Target, the type I restriction enzyme R protein N-terminal domain-containing protein from Porphyromonas: MLNLPAYGAIIEEENGKKLIYDDIRRKRVALTPEEWVRQHFVHYLREHLGYPLASFALETRVAAAHTAQRTDTIIYGVGGKPWMVVEYKAAHLELTREMWQQICRYNLTYKAAHLVLTNGRQHMVCQIDYHTGQYEFLSSVPSFAALRAYHQSNNNE

Starting design, a 78-residue minibinder: MEELLKRLMDLSFNLQMKYDTHKIFFEDRRERGESFGGGESPEKMEEILKEMQKELEILQKIIKELEKEIKKEKKKKQ

Backbone model:
Amino acid sequence: MLNLPAYGAIIEEENGKKLIYDDIRRKRVALTPEEWVRQHFVHYLREHLGYPLASFALETRVAAAHTAQRTDTIIYGVGGKPWMVVEYKAAHLELTREMWQQICRYNLTYKAAHLVLTNGRQHMVCQIDYHTGQYEFLSSVPSFAALRAYHQSNNNE
Amino acid sequence: MEELLKRLMDLSFNLQMKYDTHKIFFEDRRERGESFGGGESPEKMEEILKEMQKELEILQKIIKELEKEIKKEKKKKQ
Repeated sequence: MLNLPAYGAIIEEENGKKLIYDDIRRKRVALTPEEWVRQHFVHYLREHLGYPLASFALETRVAAAHTAQRTDTIIYGVGGKPWMVVEYKAAHLELTREMWQQICRYNLTYKAAHLVLTNGRQHMVCQIDYHTGQYEFLSSVPSFAALRAYHQSNNNE
Repeated sequence: MEELLKRLMDLSFNLQMKYDTHKIFFEDRRERGESFGGGESPEKMEEILKEMQKELEILQKIIKELEKEIKKEKKKKQ
């Protein structure tokens, strides 16, 4: 029961394992509870919030994100700069303080101005102003237009 | 009372996340010798963290007291 738009996800079964088609990577991937959330969230970004395909981390840029443990999404903006980092959890898990701390530490490398932690039902969205050091939690995931406008206005690094 | 408790717990969770965010990024930048833009000093940023911690402690104390009061009211209503 996700708080995300439903879509026509392509699900197949092979050798007793369920697979889901990933439009970004153009291949089938193992369907796990986290992957289910990821695919719906990516669909939401692309089809409802205007995120272009070019802004998503491609396979060659996110080889570490293709590990068997976890798949993150990194949204890249102008100049190949990371603008947003998204972490996914299975929908049956409640979001915790420890999960949020982990994403903050992960983002120390990317310094993206937007962080999202989601289990597909609840979306924690944080906007970071690296110029002032201020942080704001948003009520919703920003559209790509809003994301671009933020980076143009604030000249965030 | 239970609705108020839920709202306070949500607020406490959100404030905790904001505190953790500030603390993690501030300590990383201090360790690297970097400063935030906008003229903010390390002393001012530490003051902000201390103020948030005080607010968290007060809120958590209020939550605990409300939980006790809700339990008392349930026993009296039996």

The site spanned a target helix carrying Arg97, Trp100, Gln101, Cys104 and Leu108, strands bearing Met124, Ile128, Tyr135 and Phe137, and a loop including Tyr130 to Thr132. The binder laid its first helix across this surface, with a loop and a second helix following. Below, residues numbered 95 or higher belong to the target, and lower numbers to the binder.

None of these binders was made or assayed; all structures and binding effects are predictions. Each design was compared with its parent, the best sequence up to that point.

## Design 1

The model suggested that Asp20 to Lys, Phe25 to Trp and Phe36 to His together lowered affinity. No reliable pose emerged. Asp20 had formed a salt bridge with the target's Arg97, which lysine would be expected to repel, while Phe25 had lain against Cys104, Leu108, Ile128 and Tyr135, where tryptophan might crowd. Loop residue Phe36 had no steady contact.

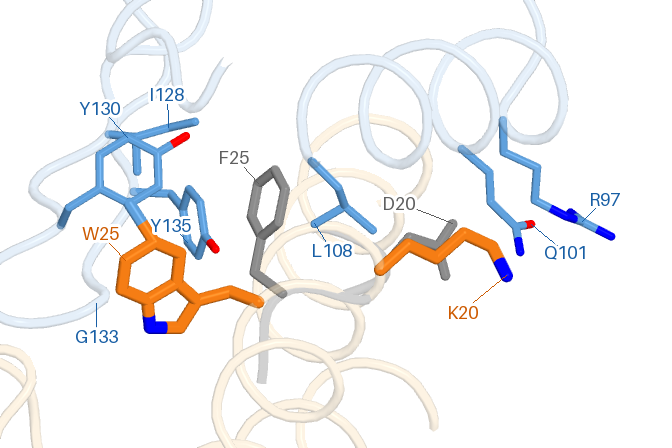
Phe25 to Trp and Asp20 to Lys near Arg97, Gln101, Ile128 and Tyr135, with old side chains gray, new ones orange and target residues blue. In every panel, a dashed line is a polar contact in that particular model; the text follows the consensus of the predictions, so the two can differ.

## Design 2

With Phe13 to Tyr, Thr21 to Gln and Ile24 to Leu, the binder was predicted to underperform its parent. Its placement became uncertain. Phe13 had touched Met124, Thr21 had hydrogen-bonded to Trp100, and Ile24 had rested along the target helix. A polar amide between Cys104 and Tyr135 may have been costly, but no replacement was isolated.

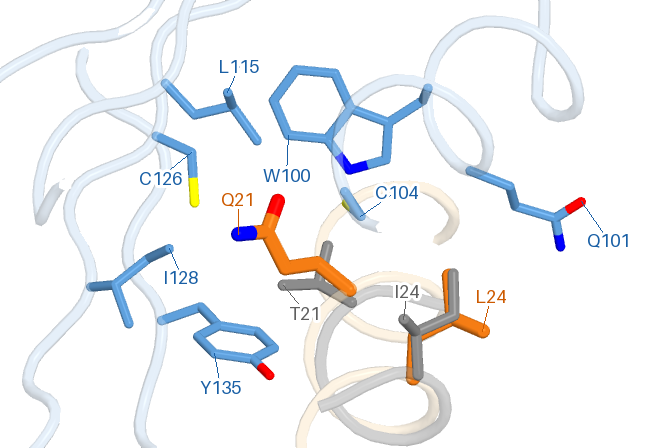
Thr21 to Gln and Ile24 to Leu near Trp100, Gln101, Cys104 and Tyr135.

## Design 3

Put simply, Thr21 to Tyr, Ile24 to Leu and Gly38 to Asn left predicted binding about as tight as before. Tyr21 reached Leu115 and Ile128 and hydrogen-bonded to Asn107 and Tyr130, so there was room here for a large side chain. However, Leu24 kept only Arg105, and Asn38 lost glycine's backbone hydrogen bond to His131. Gains and losses may have cancelled.

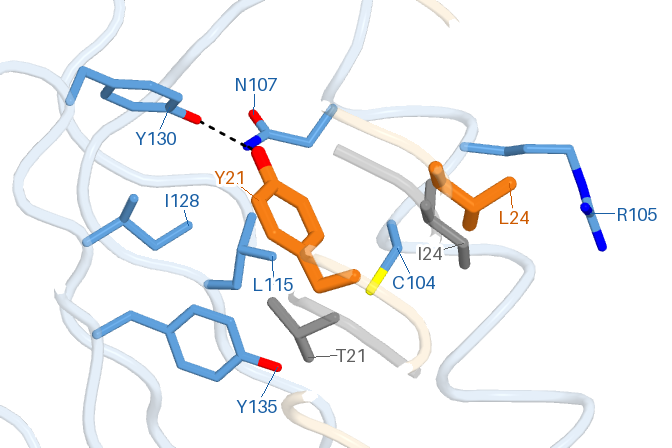
Thr21 to Tyr and Ile24 to Leu among Arg105, Asn107, Leu115, Ile128 and Tyr130.

## Design 4

The binder bearing Asp28 to Ser fell short of its parent in the prediction. It could not be placed with confidence. Asp28 had leaned on Leu108, and serine is shorter and uncharged, though that modest contact hardly explains the loss.

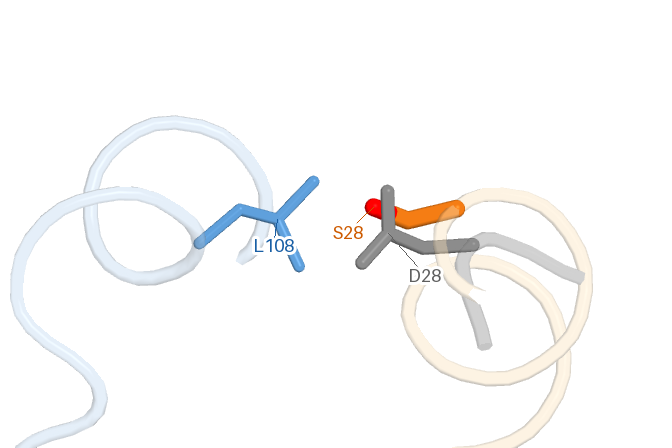
Asp28 to Ser beside the target's Leu108.

## Design 5

After Lys18 to Phe, Asp20 to Leu and His22 to Met, the binder was expected to bind less readily. The model settled on no convincing arrangement. Leucine could not reproduce Asp20's salt bridge to Arg97 or its hydrogen bond to Gln101, a plausible cost. Yet His22 had also contacted Tyr135, and Lys18 had grazed Tyr135 and Phe137, so the cause stayed open.

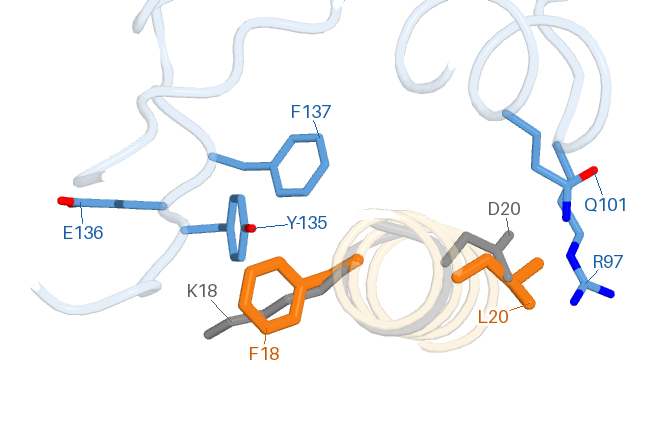
Asp20 to Leu and Lys18 to Phe, laid onto the parent's pose, near Arg97, Gln101, Tyr135 and Phe137.

## Design 6

Met17 to Phe, Phe25 to Ala and Phe36 to Tyr gave a predicted loss of affinity. The binding mode was unresolved. Flexible Met17 had fitted among Arg97, Trp100, Met124 and Phe137, where a rigid ring might not, and alanine at 25 would strip away most of a hydrophobic contact.

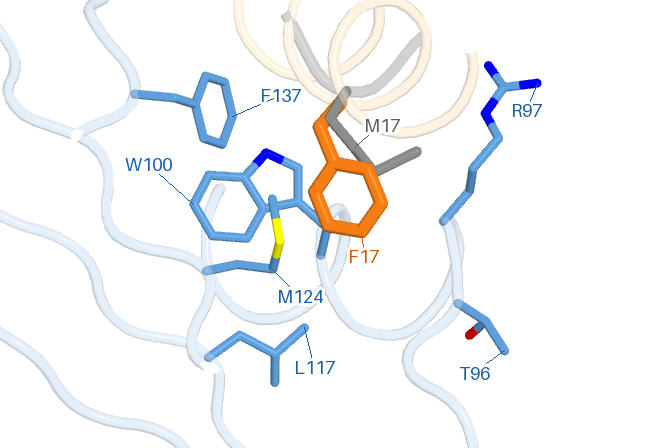
Met17 to Phe among Arg97, Trp100, Met124 and Phe137.

## Design 7

The model put affinity with Thr21 to Gln, Ile24 to Val and Phe25 to Val below the parent's. It offered no trustworthy complex. All these positions had packed around Cys104. The valines offered less hydrophobic surface and favor helices only weakly, so both packing and helix stability may have suffered.

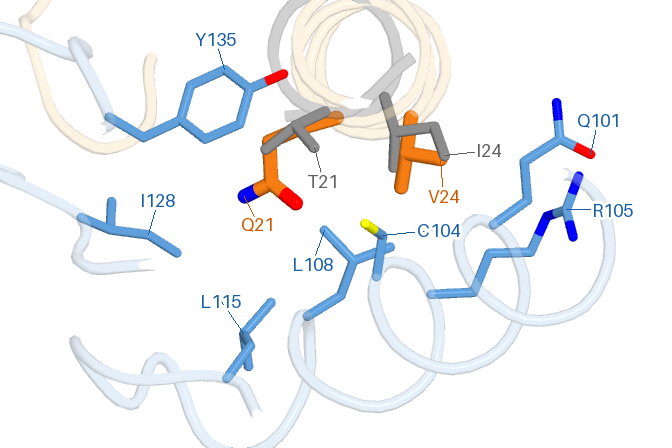
Ile24 to Val and Thr21 to Gln near Cys104, Arg105, Leu108 and Tyr135.

## Design 8

Assessed with Ile24 to Val, Glu34 to Leu and Gly38 to Ala, the binder was computed to trail its parent. Its docking was doubtful. Valine might have loosened Ile24's fit against Gln101, Cys104, Arg105 and Leu108, or alanine might have restricted the loop where Gly38 bonded to His131. Glu34 had only brushed Lys111.

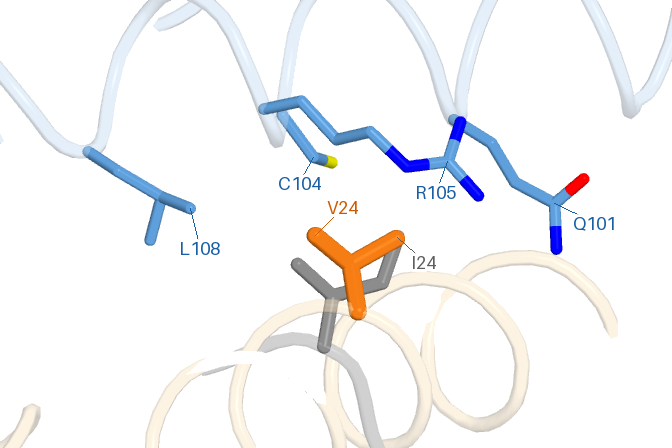
Ile24 to Val against Gln101, Cys104, Arg105 and Leu108.

## Design 9

Phe25 to Leu alone made the binder stick more tightly in the model. Leucine gave up the ring's contacts with Cys104, Leu108 and Tyr135, kept Ile128 and added Tyr130. Elsewhere, Lys18 met Phe137, Asp28 formed a salt bridge with Lys111, and Arg29 hydrogen-bonded to the backbone of Thr132, although Thr21 left Cys104.

I infer that a medium-sized, helix-friendly side chain let the whole helix seat better. That would fit the poorer designs containing Trp, Ala or Val here, though each had other replacements. This design became the parent.

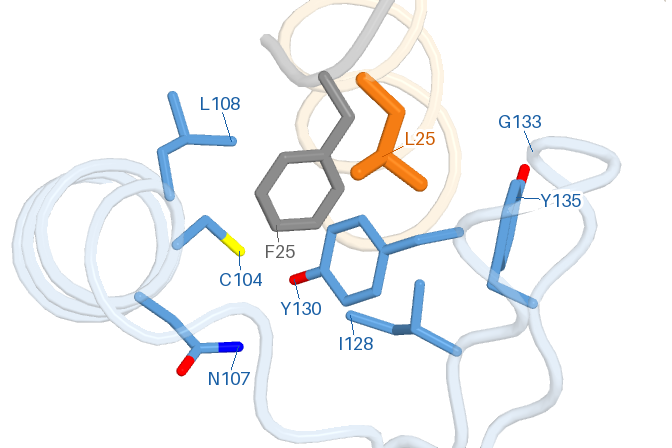
Phe25 to Leu near Leu108, Ile128, Tyr130 and Tyr135.

## Design 10

The binder bearing Asp10 to Asn, His22 to Arg and Met45 to His was predicted to perform like its parent. Neither 10 nor 45, the latter in the second helix, made steady target contact before or after. Arg22 lay against Tyr135 as histidine had, and Arg29 moved its hydrogen bond from the backbone of Thr132 to that of Tyr130. The Leu25 parent stayed.

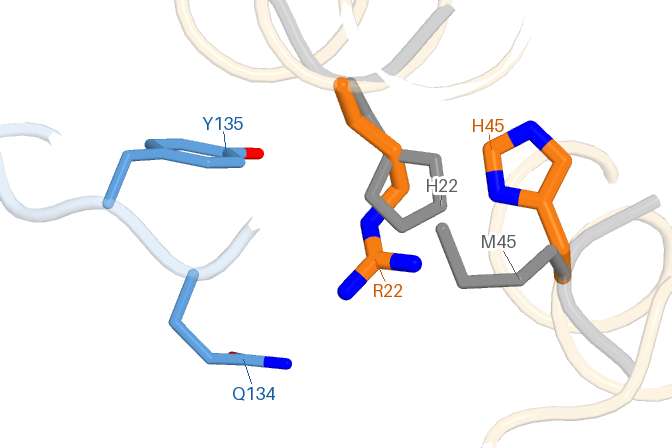
His22 to Arg and Met45 to His, with the target's Gln134 and Tyr135.

## Design 11

With Asp10 to Asn, Lys18 to Arg and Thr21 to Leu, the binder was expected to bind more readily. Leu21 exchanged threonine's hydrogen bond to Trp100 for packing against Trp100, Cys104, Ile128, Tyr135 and Phe137. Arg18 kept Phe137 but lost Tyr135, and Asn10 made no steady contact. His22 gained a hydrogen bond to Tyr135, and the backbone of Met17 gained one to Trp100.

Filling that hydrophobic hollow is the likeliest explanation, although Leu21 was not introduced alone. All three replacements were carried forward.

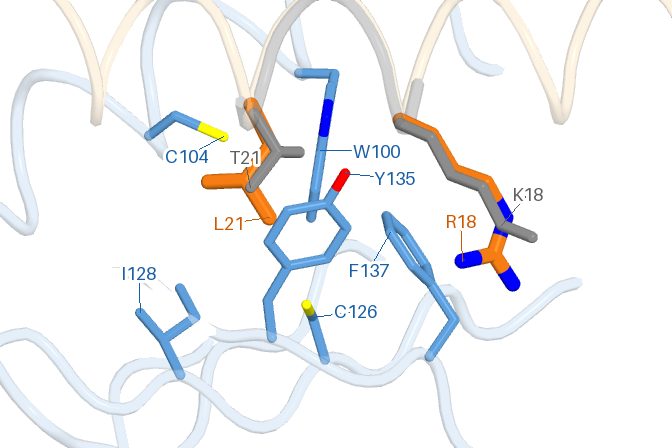
Thr21 to Leu and Lys18 to Arg among Trp100, Cys104, Ile128, Tyr135 and Phe137.

## Design 12

His22 to Arg, Arg29 to Lys and Met52 to Gln brought a predicted drop in affinity. Arg22 still touched Tyr135 but without the hydrogen bond. Lys29 merely skimmed Tyr130, whereas arginine's broader guanidinium had bonded to the backbone of His131 and Thr132. Position 52 lost a marginal contact with Tyr135. Leu21 also withdrew from Phe137 and Leu25 from Tyr130, suggesting that the polar contacts had helped seat the leucines.

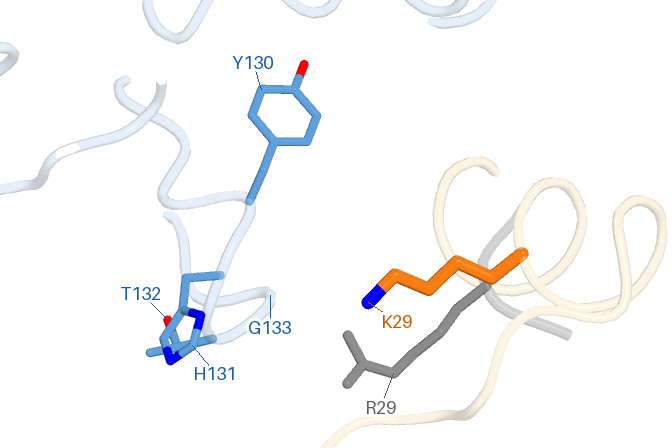
Arg29 to Lys beside Tyr130, His131, Thr132 and Gly133.

## Design 13

The model suggested that Glu40 to Gln left affinity about where it was. This loop residue kept its backbone hydrogen bond to Thr132 and added contact with Gln134. Its charge apparently mattered little, as might be expected for a main-chain interaction. The replacement was not kept.

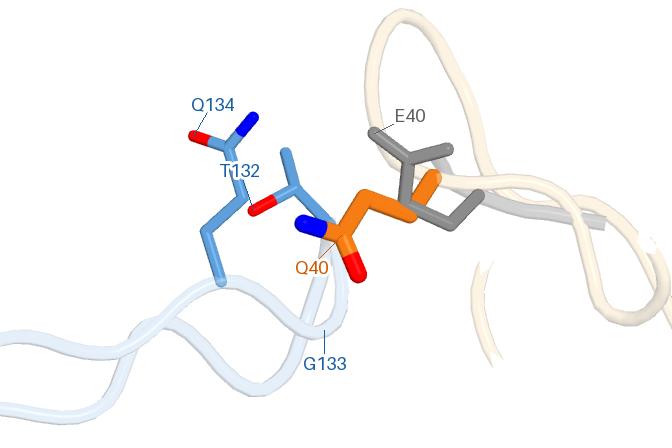
Glu40 to Gln near Thr132, Gly133 and Gln134.

## Design 14

Assessed with Gln16 to Asn, Asp28 to Ile and Gly38 to Leu, the binder fell far below its parent in the prediction. No dependable pose was found. Isoleucine could not keep Asp28's salt bridge to Lys111, and asparagine might not reach Arg97 as Gln16 had. Gly38 had scarcely touched His131 and Thr132, but leucine could have strained its loop. Along with design 4, this hinted that aspartate suited position 28.

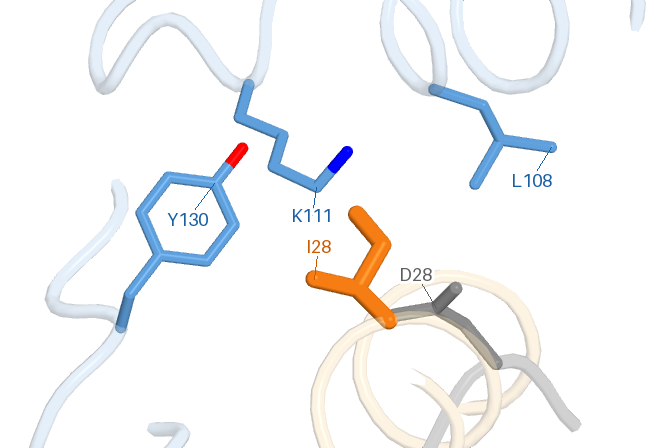
Asp28 to Ile near Leu108, Lys111 and Tyr130.

## Design 15

Put simply, His22 to Arg on its own made predicted binding far weaker. The hydrogen bond to Tyr135 disappeared, Leu21 lost Phe137, and Leu25 lost both Ile128 and Tyr130. A new backbone hydrogen bond from Arg18 to Tyr135 evidently did not compensate.

The same replacement had been tolerated in design 10, whose parent lacked the histidine's hydrogen bond, so His22 seems to have become important once the helix sat as in design 11. The contacts do not explain why design 12, also carrying Arg22, lost less.

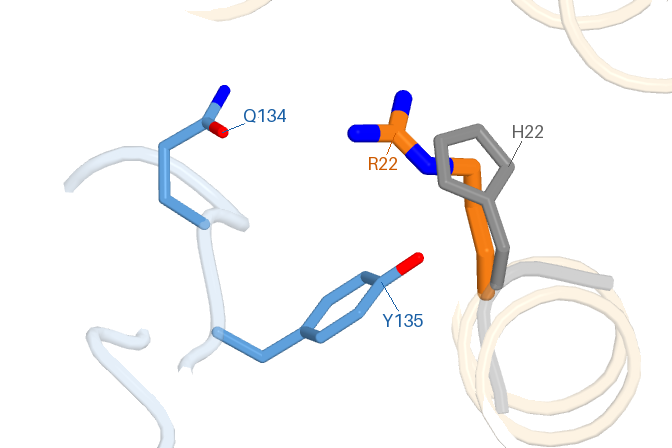
His22 to Arg beside Gln134 and Tyr135.

## Design 16

The binder bearing Leu21 to Asp was predicted to underperform its parent by a wide margin. It had no well-defined position on the target. A carboxylate among Trp100, Cys104, Ile128, Tyr135 and Phe137 would shed water without finding a countercharge. This fits a hollow that favored leucine, accommodated threonine and tyrosine, and perhaps disfavored glutamine.

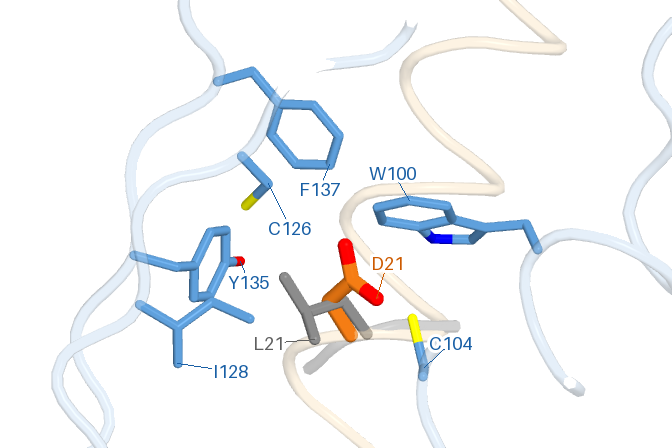
Leu21 to Asp, laid onto the parent's pose, among Trp100, Cys104, Ile128, Tyr135 and Phe137.

## Design 17

Given Met17 to Ala, the binder was expected to bind much as before. Alanine kept the backbone hydrogen bond to Trp100 and still touched Trp100 and Phe137. Its contact with Met124 went, as did Leu21's with Trp100, so methionine's length appeared dispensable. The parent was unchanged.

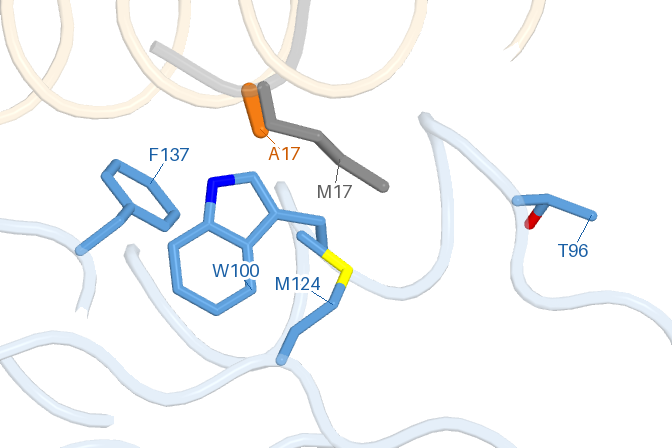
Met17 to Ala near Trp100, Met124 and Phe137.

## Design 18

Met17 to Ala, Glu40 to Pro and Met45 to His together gave a predicted gain in affinity. Ala17 behaved as in design 17. Pro40 lost the backbone hydrogen bond to Thr132, and His45 lost methionine's faint contact with Gly133, so the contacts do not explain the gain. Proline may have stiffened the loop, but alanine alone had been neutral and neither other replacement was isolated. All three were kept.

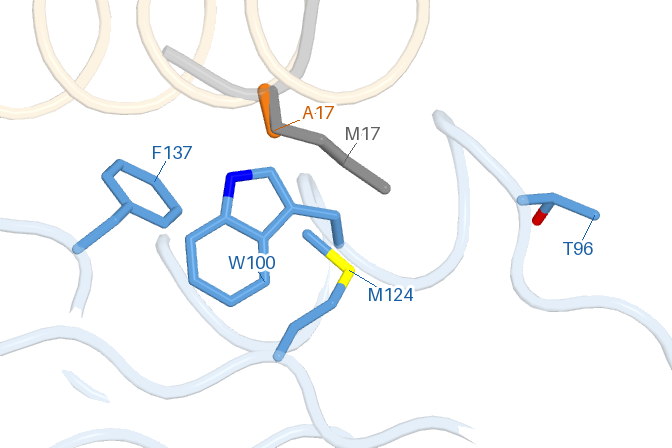
Met17 to Ala, with Thr96, Trp100, Met124 and Phe137 of the target.

## What the target wants

Design 18 was the best overall, with a confidently modelled interface and predicted binding far better than at the start. It carried Asp10 to Asn, Met17 to Ala, Lys18 to Arg, Thr21 to Leu, Phe25 to Leu, Glu40 to Pro and Met45 to His.

Final sequence: MEELLKRLMNLSFNLQARYDLHKILFEDRRERGESFGGGPSPEKHEEILKEMQKELEILQKIIKELEKEIKKEKKKKQ

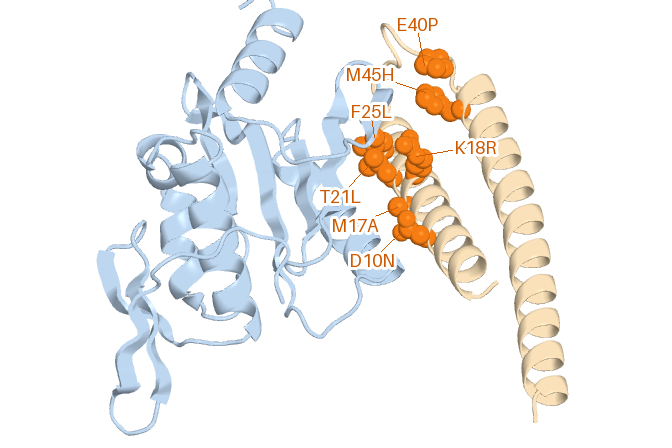
The final complex, with the target pale blue, the binder pale orange and side chains that differ from the start as orange spheres.

The predictions favor a helix with a hydrophobic center: leucine at 21 in the hollow beside Trp100 and Tyr135, and leucine at 25 against Ile128 and Tyr130. Ile24 along the target helix and Phe13 near Met124 extended that surface, though neither was varied alone. Alanine sufficed at 17, where the backbone bonded to Trp100.

Around this center, the predictions favor histidine at 22 to bond with Tyr135 and aspartate at 28 beside Leu108. On evidence from combined replacements, they also favor aspartate at 20 opposite Arg97 and arginine at 29 for the backbone of His131 and Thr132. They argue most clearly against aspartate at 21, serine at 28, and arginine at 22 once the histidine's hydrogen bond has formed, and more tentatively against valine at 24 and very large or small side chains at 25.